# Mutating a minibinder against RlpA

The binder covers a surface of the probable endolytic peptidoglycan transglycosylase RlpA, a bacterial protein, where a short helix, strands and loops present aromatic side chains among charged ones. The structures and binding effects described here are plausible, but all are computed rather than measured.

Target sequence: MPQNQSAQQGASTKPEQPGTVLRGKASYYGDEFHGRKTANGEIYDRSKISAAHKTLPFGTIVRVRNLNNNKEIIVRINDRGPFVAGRVIDLSYAAARELDMLRDGVVDVEVTVLE

Starting binder, 75 residues: DLEREFREELEEMLEAAGFDGDYEEFIEETISIAKNSSSPKDLFKALEKIEKRYKLMLSFFVDLYEFSKKFLEAQ

Here is the predicted structure of the unmutated complex.
């Protein structure tokens, strides 16, 4: 039992509290990865809203705001990562499109943990 | 130096992911693949073998491919 919690990469034993605000860069999955299994066992579907975070529990709902244009989206965490300094979240293609970030590729975001 | 920068990126990713395998083995193989690939498509296929061998998480594999592609295209 304890081993699974302590063995997960980037996983915390304590989830972030609602209202917590994280800042960093966001990117999105390339088309090559459509159909591959995410860390929680779901299938990455480029047409659906989803995201990766290093330590937030799977199923956590967050609001992501693109700081370049103030567009926002609500996404559910179903994957681990990213594992790159400065990047706080990776988004599905559909989520990135809603944030109008496809041309930019990488944008500064504010991530707010919701209840 | 492009190769040194690529190596540093790989080292940082491995540490951030808590990779528990041989860093040097992983890095040398990845650099070799990127140097010997003729296209992004060939690169992806070759990196898939690494992804399966080490059972890499999807987001890690995404970044592995993107950094490797950046290196390939800068050569």
């Amino acid at each position: 039992m304890p081993q699974n919690q302590s063995a997960q990469q980037g996983a915390s034993t304590k989830p972030e509290q609602p209202g917590t605000v994280l800042r960093g860069k966001a990117s999105y999955y390339g088309d090559e990865f459509h159909g591959r299994k995410t860390a929680n066992g779901e299938i990455y579907d480029r047409s659906k809203i989803s995201a990766a975070h290093k330590t937030l529990p799977f199923g956590t709902i967050v609001r992501v705001r693109n700081l370049n244009n103030n567009k926002e989206i609500i996404v559910r965490i179903n994957d681990r990562g990213p594992f790159v300094a400065g990047r706080v979240i990776d988004l599905s293609y559909a989520a990135a499109r809603e944030l109008d970030m496809l041309r930019d590729g990488v944008v500064d975001v504010e991530v707010t943990v919701l209840e | 130096d492009l190769e040194r920068e690529f190596r540093e990126e790989l080292e940082e990713m491995l540490e951030a992911a808590g990779f528990d395998g041989d860093y040097e083995e992983f890095i040398e193989e990845t650099i070799s693949i990127a140097k010997n690939s003729s296209s992004p498509k060939d690169l992806f296929k070759a990196l898939e073998k690494i992804e399966k061998r080490y059972k890499l998480m999807l987001s890690f594999f995404v970044d592995l491919y993107e950094f490797s592609k950046k290196f390939l295209e800068a050569q």

The binder docks mainly through helix 4, whose Leu58, Phe61, Val62 and Tyr65 gather around target Phe33. Binder Ala16, Ala17, Met57 and Phe60 meet target Phe83. Each mutant is compared with its parent, the best design so far.

## E51Q+L58D+F61W+F67L

This mutant ranks far worse, and the model cannot place it reliably. In the parent, Leu58 nestles among target Tyr29, Phe33, Arg36, Thr38 and Tyr44, while Phe61 and Phe67 touch target Phe33 and Val84, respectively. Glu51 has no stable contact. Burying aspartate at 58 is probably costly, although the mutations cannot be judged separately.

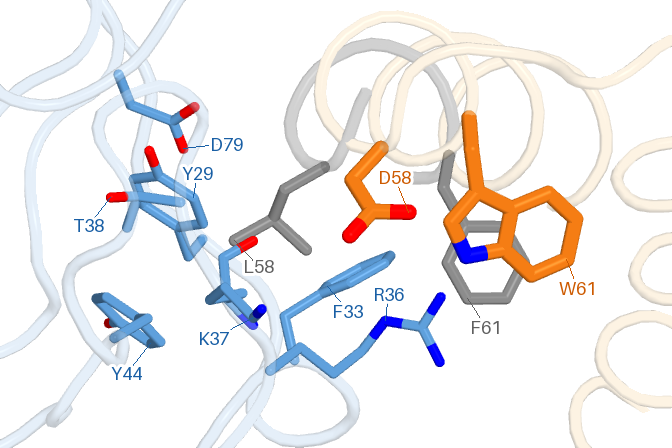
L58D and F61W near target Tyr29, Phe33 and Arg36, with old side chains gray, new ones orange and target residues blue. Here and below, any dashes link polar atoms that lie close in one sampled model; the text follows the consensus of the predictions, so the two can differ.

## F60S

F60S is predicted to be strongly deleterious. Phe60, in helix 4, rests against target Phe83, and with serine no credible binding mode remains. A small polar side chain presumably cannot replace that hydrophobic cover.

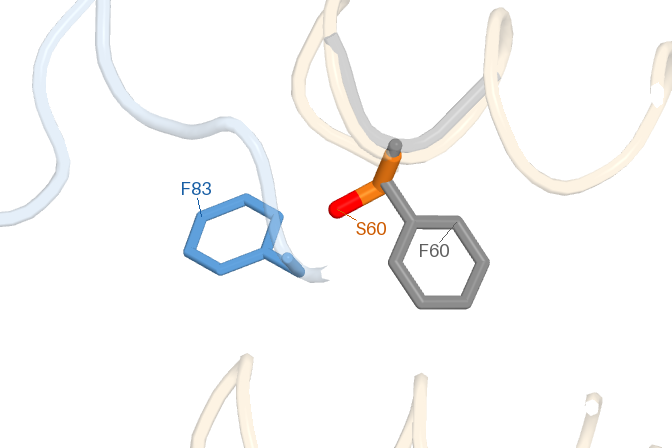
F60S beside target Phe83.

## S59L

The prediction for S59L is neutral, so the parent stays. Ser59, in helix 4, hydrogen-bonds to target Asp90; leucine instead lies against target Tyr29, Ala52, Gly81, Pro82 and Asp90. Binder Glu66 also replaces Asp63 as the salt-bridge partner of target Arg87. Gains and losses apparently balance.

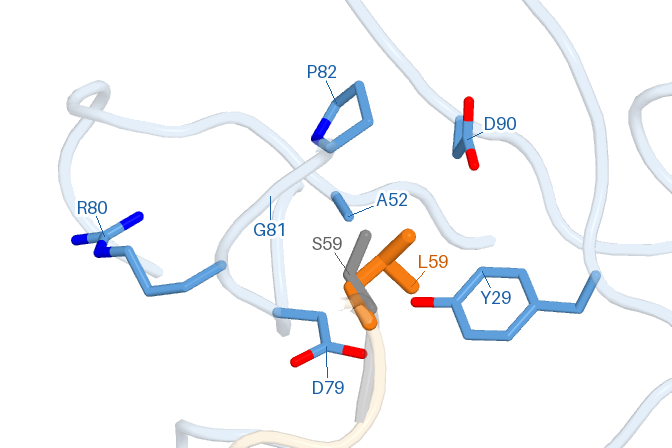
S59L among target Tyr29, Ala52, Pro82 and Asp90.

## A16D+A17R+G18D+L58F

By the model, this mutant is much less likely to bind, and its position is uncertain. Charged residues replace the helix 1 alanines that touch target Phe83, as well as loop residue Gly18, which has no lasting contact. Phenylalanine may also crowd the Leu58 site. Either effect could contribute.

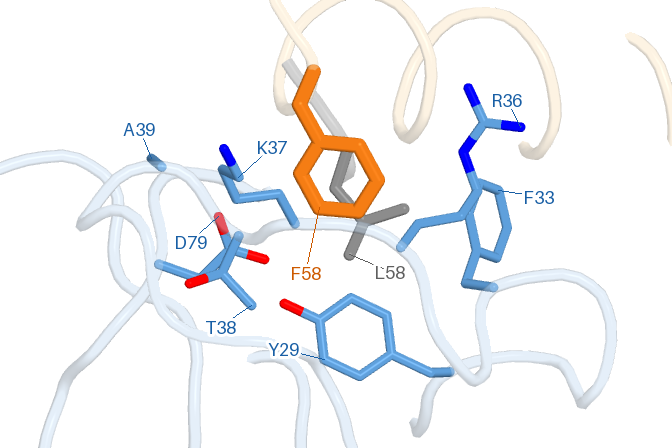
L58F near target Tyr29, Phe33 and Thr38.

## F44Q+E48T+L58I+Y65G

The modelled interface deteriorates severely, leaving no dependable docking. In the parent, Phe44 of helix 3 and Tyr65 both cover target Glu32 and Phe33, and Glu48 pairs with target Arg36. Removing these rings and the charge could explain the result, so isoleucine at 58 cannot be singled out.

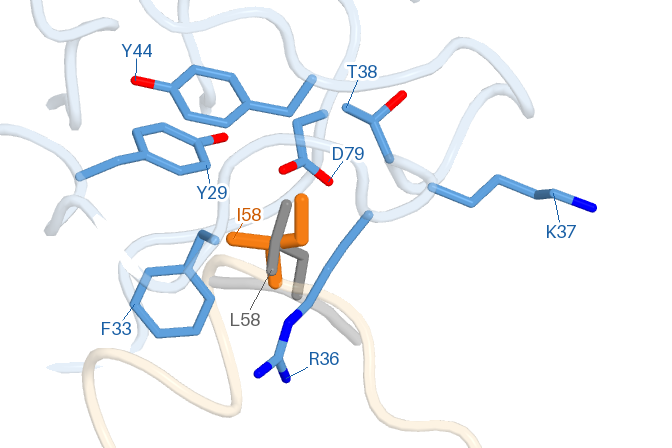
L58I near target Tyr29, Phe33 and Tyr44.

## F61V

F61V ranks worse. Valine still touches target Phe33, but binder Phe44 loses target Arg36 and binder Tyr65 stops packing against target Glu32. A new salt bridge from binder Glu51 to target Arg36 does not compensate. Valine, short and β-branched, probably supports the surrounding cluster and helix less well.

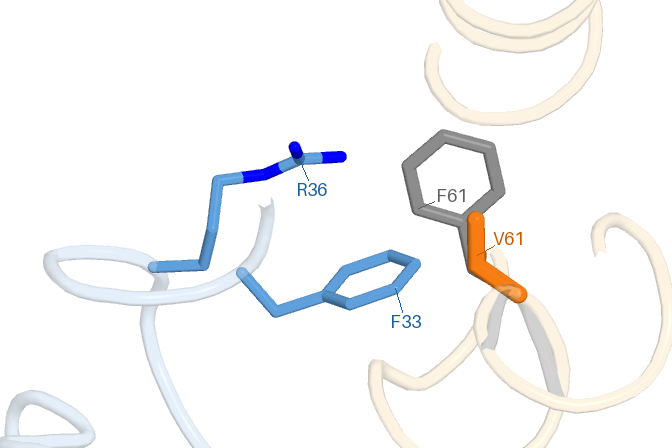
F61V beside target Phe33 and Arg36.

## S59G

S59G is predicted to stabilize the complex and becomes the parent. Glycine gives up the hydrogen bond to target Asp90 and only grazes target Asp79, Arg80 and Phe83. Its neighbours gain, however: Leu58 reaches target Lys37, while Asp63 meets target Pro82 and hydrogen-bonds to the backbone of target Phe83. Removing the side chain may let helix 4 settle more closely.

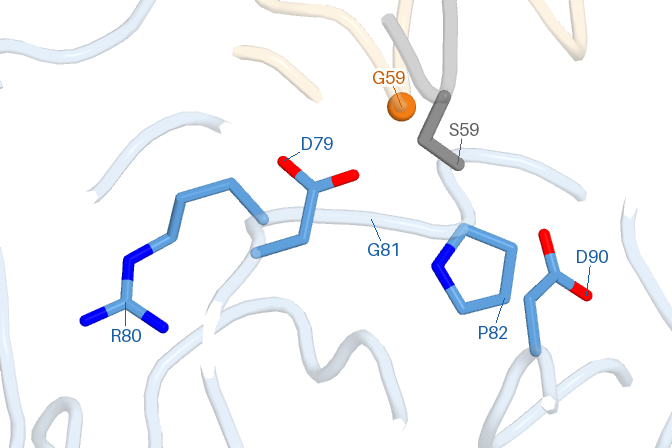
S59G near target Asp79, Arg80 and Asp90.

## G59Y

With G59Y, the modelled interface deteriorates sharply. Tyrosine contacts target Ala39, Arg80, Gly81 and Phe83, and binder Glu51 and Leu58 gain polar interactions. Yet binder Ala17, Phe44 and Met57 lose their packing against target Phe83, Arg36 and Arg80, respectively. Since leucine was tolerated here, the problem may be the larger, rigid ring displacing other contacts.

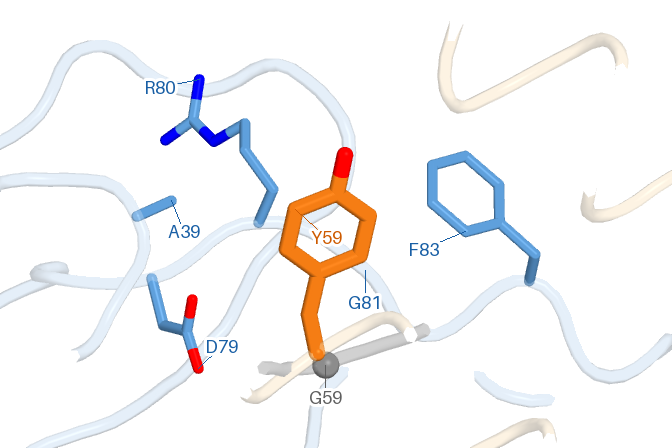
G59Y among target Ala39, Arg80, Gly81 and Phe83.

## A17P+E51Y+R53Q+F67Y

This combination is predicted to be deleterious. Pro17 loses alanine's contact with target Phe83, and Gln53 loses arginine's faint contact with target Ser6. Residue 51 brushes target Lys37 instead of Arg36, while Tyr67 retains target Val84. The binder shifts, breaking the salt bridge from its Asp63 to target Arg87. Proline may disturb helix 1, but its effect is not isolated.

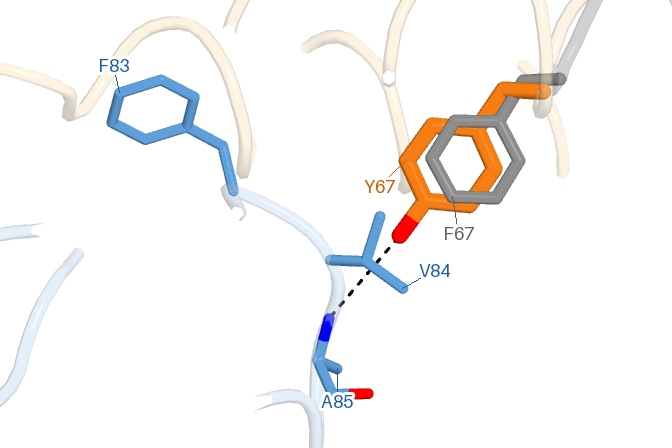
F67Y beside target Phe83, Val84 and Ala85.

## M57N+F60Y+F61L+D63I

The mutant ranks far below its parent and has no reliable placement. Loop residue Met57 normally contacts target Gln5, Ala39 and Arg80, and Phe60 and Phe61 cover target Phe83 and Phe33. Isoleucine cannot reproduce the hydrogen bond or salt bridge of Asp63. Losing these while making positions 57 and 60 more polar is a possible explanation.

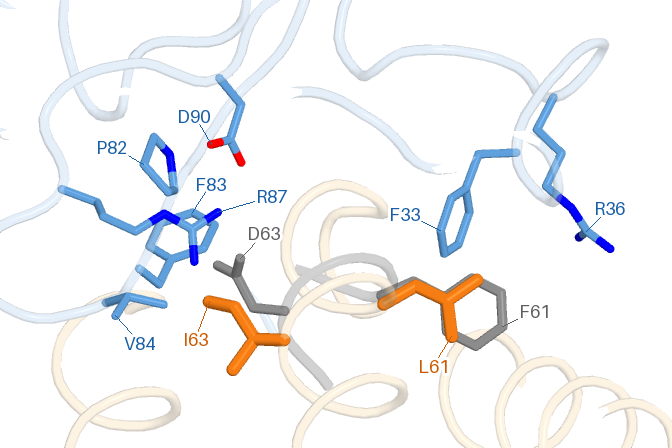
D63I and F61L, overlaid on the parent's pose, near target Phe33, Val84 and Arg87.

## D20A+Y54L+D63H+Y65L

These mutations are predicted to destabilize the complex greatly, and no convincing arrangement emerges. In the parent, Asp20 skims target Ser6, and the Tyr54 backbone bonds to target Ser6 and Ala7. Histidine lacks the charge with which Asp63 engages target Arg87, and leucine lacks the hydroxyl with which Tyr65 can bond to target Glu32. Which loss matters most is unresolved.

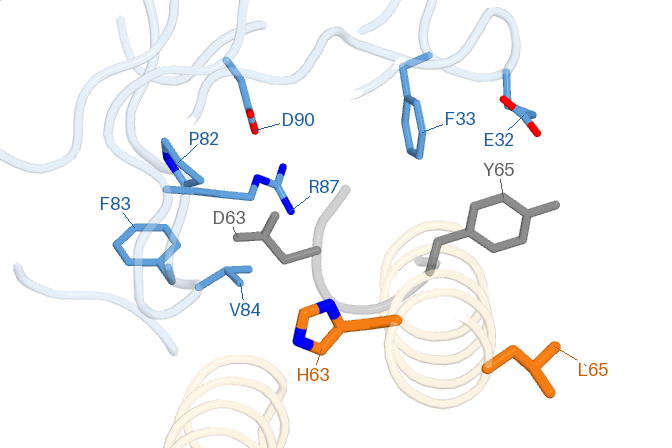
D63H and Y65L, superimposed on the parent's pose, near target Glu32, Phe33 and Arg87.

## A17I+F44M+E51I+L56V

By the model, binding becomes less likely. Ile17 keeps target Phe83, and Met44 keeps target Glu32 and Phe33 but loses Arg36, which binder Phe61 now touches. Ile51 and Val56 drop their predecessors' marginal contacts, and binder Asp63 loses its salt bridge. These modest changes reveal no single cause.

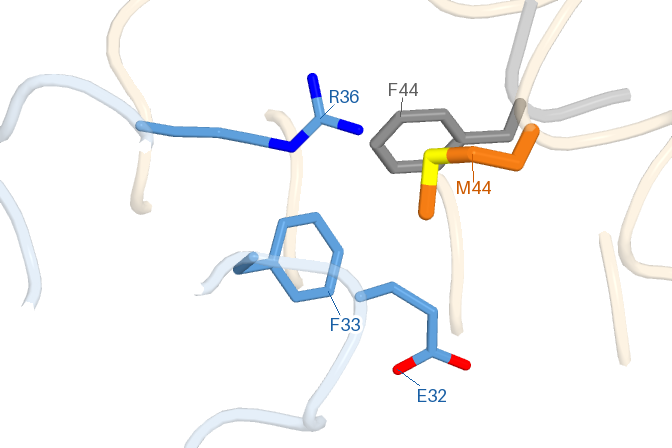
F44M beside target Glu32, Phe33 and Arg36.

## K55N

K55N leaves the ranking essentially unchanged and is not kept. Loop residue Lys55 only skims target Asn4, Gln5 and Ser6, and asparagine makes no persistent contact, so little seems to be at stake.

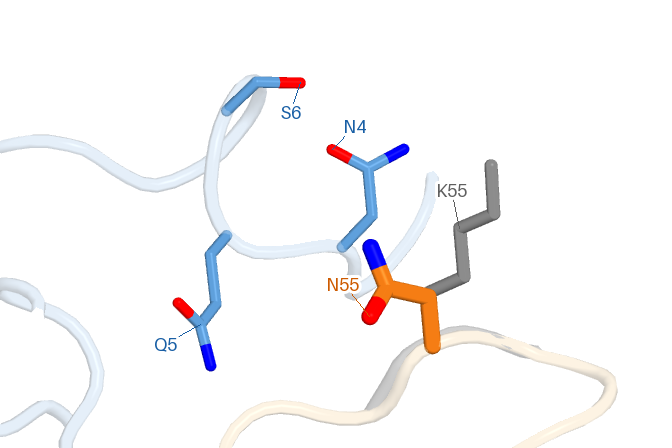
K55N near target Asn4, Gln5 and Ser6.

## F61L

F61L is predicted to be neutral, and the parent is retained. Leucine preserves the contact with target Phe33. Binder Glu51 gains a salt bridge to target Arg36 as binder Asp63 loses its own to target Arg87. Taken with F61V, this suggests that position 61 needs hydrophobic reach more than aromaticity.

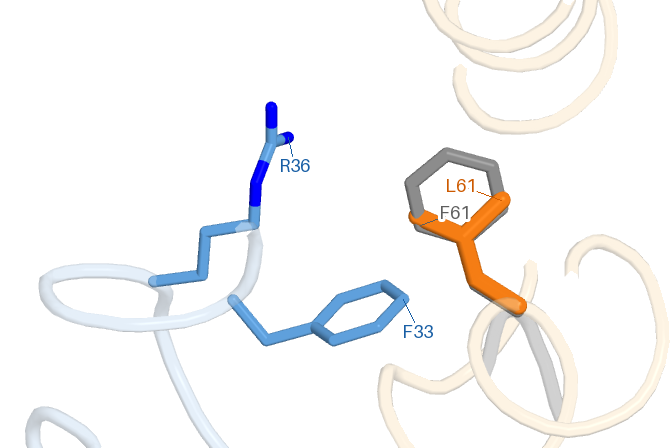
F61L beside target Phe33 and Arg36.

## E48L+K55N+M57V+F60L

This mutant ranks better and becomes the parent. Leu48 gives up the salt bridge to target Arg36, while Leu60 maintains the packing against target Phe83. Val57 keeps target Ala39 and trades Gln5 and Arg80 for Gln9. New hydrogen bonds join the Asn55 backbone to target Gln8 and the Gly59 backbone to target Asp79, though binder Asp63 loses its salt bridge. The loop before helix 4 may fit better, but the credit belongs to the set; K55N alone was neutral.

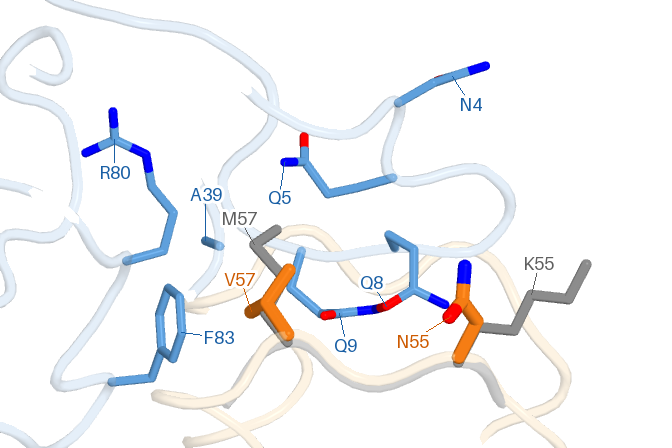
M57V and K55N near target Gln8, Gln9 and Ala39.

## L56F

The modelled interface deteriorates with L56F, which is discarded. Leu56 lightly touches target Gln8, whereas phenylalanine finds no stable partner. Binder Leu48 and Val57 gain packing against target Arg36 and Phe83, but Gly59 loses its hydrogen bond to target Asp79. The ring may reshape the loop unfavorably.

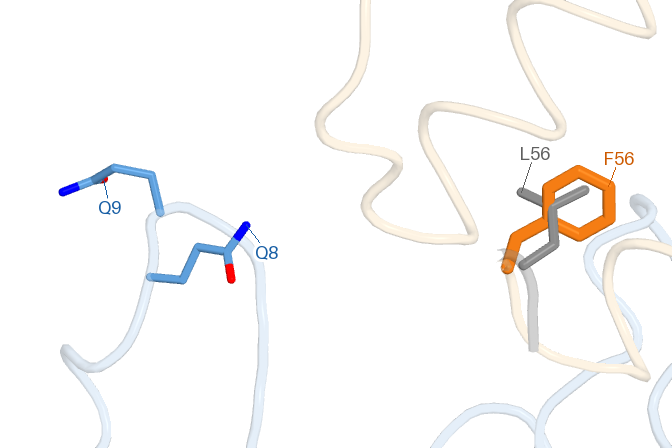
L56F near target Gln8 and Gln9.

## The final design

The best design carries E48L+K55N+M57V+S59G+F60L. It ranks far better than the starting binder, and its interface is predicted with confidence.

Final sequence: DLEREFREELEEMLEAAGFDGDYEEFIEETISIAKNSSSPKDLFKALLKIEKRYNLVLGLFVDLYEFSKKFLEAQ

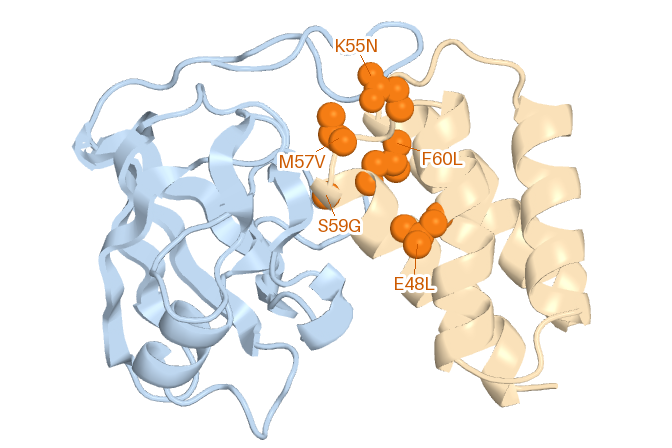
The final complex, with the target pale blue, the binder pale orange and side chains that differ from the start as orange spheres.

## What this target wants

The predictions favor hydrophobic cover for two target rings. Around target Phe33, keep binder Phe44, Leu58, Val62 and Tyr65, with phenylalanine or leucine at 61 rather than valine. Every mutant replacing Leu58 fares much worse, although each also carries other mutations. Against target Phe83, the model favors binder Ala16 and Ala17, with phenylalanine or leucine at 60 rather than serine.

At binder position 59, glycine does best, apparently by allowing a close approach to target Asp79; leucine merely matches serine, and tyrosine should be avoided. The preceding binder loop does well with Asn55, Leu56 and Val57, and worse with phenylalanine at 56. Binder Asp63 and Phe67 complete the interface at target Pro82 to Val84. Salt bridges to target Arg36 and Arg87 appear dispensable, since the best design combines hydrophobic packing with hydrogen bonds and has neither bridge.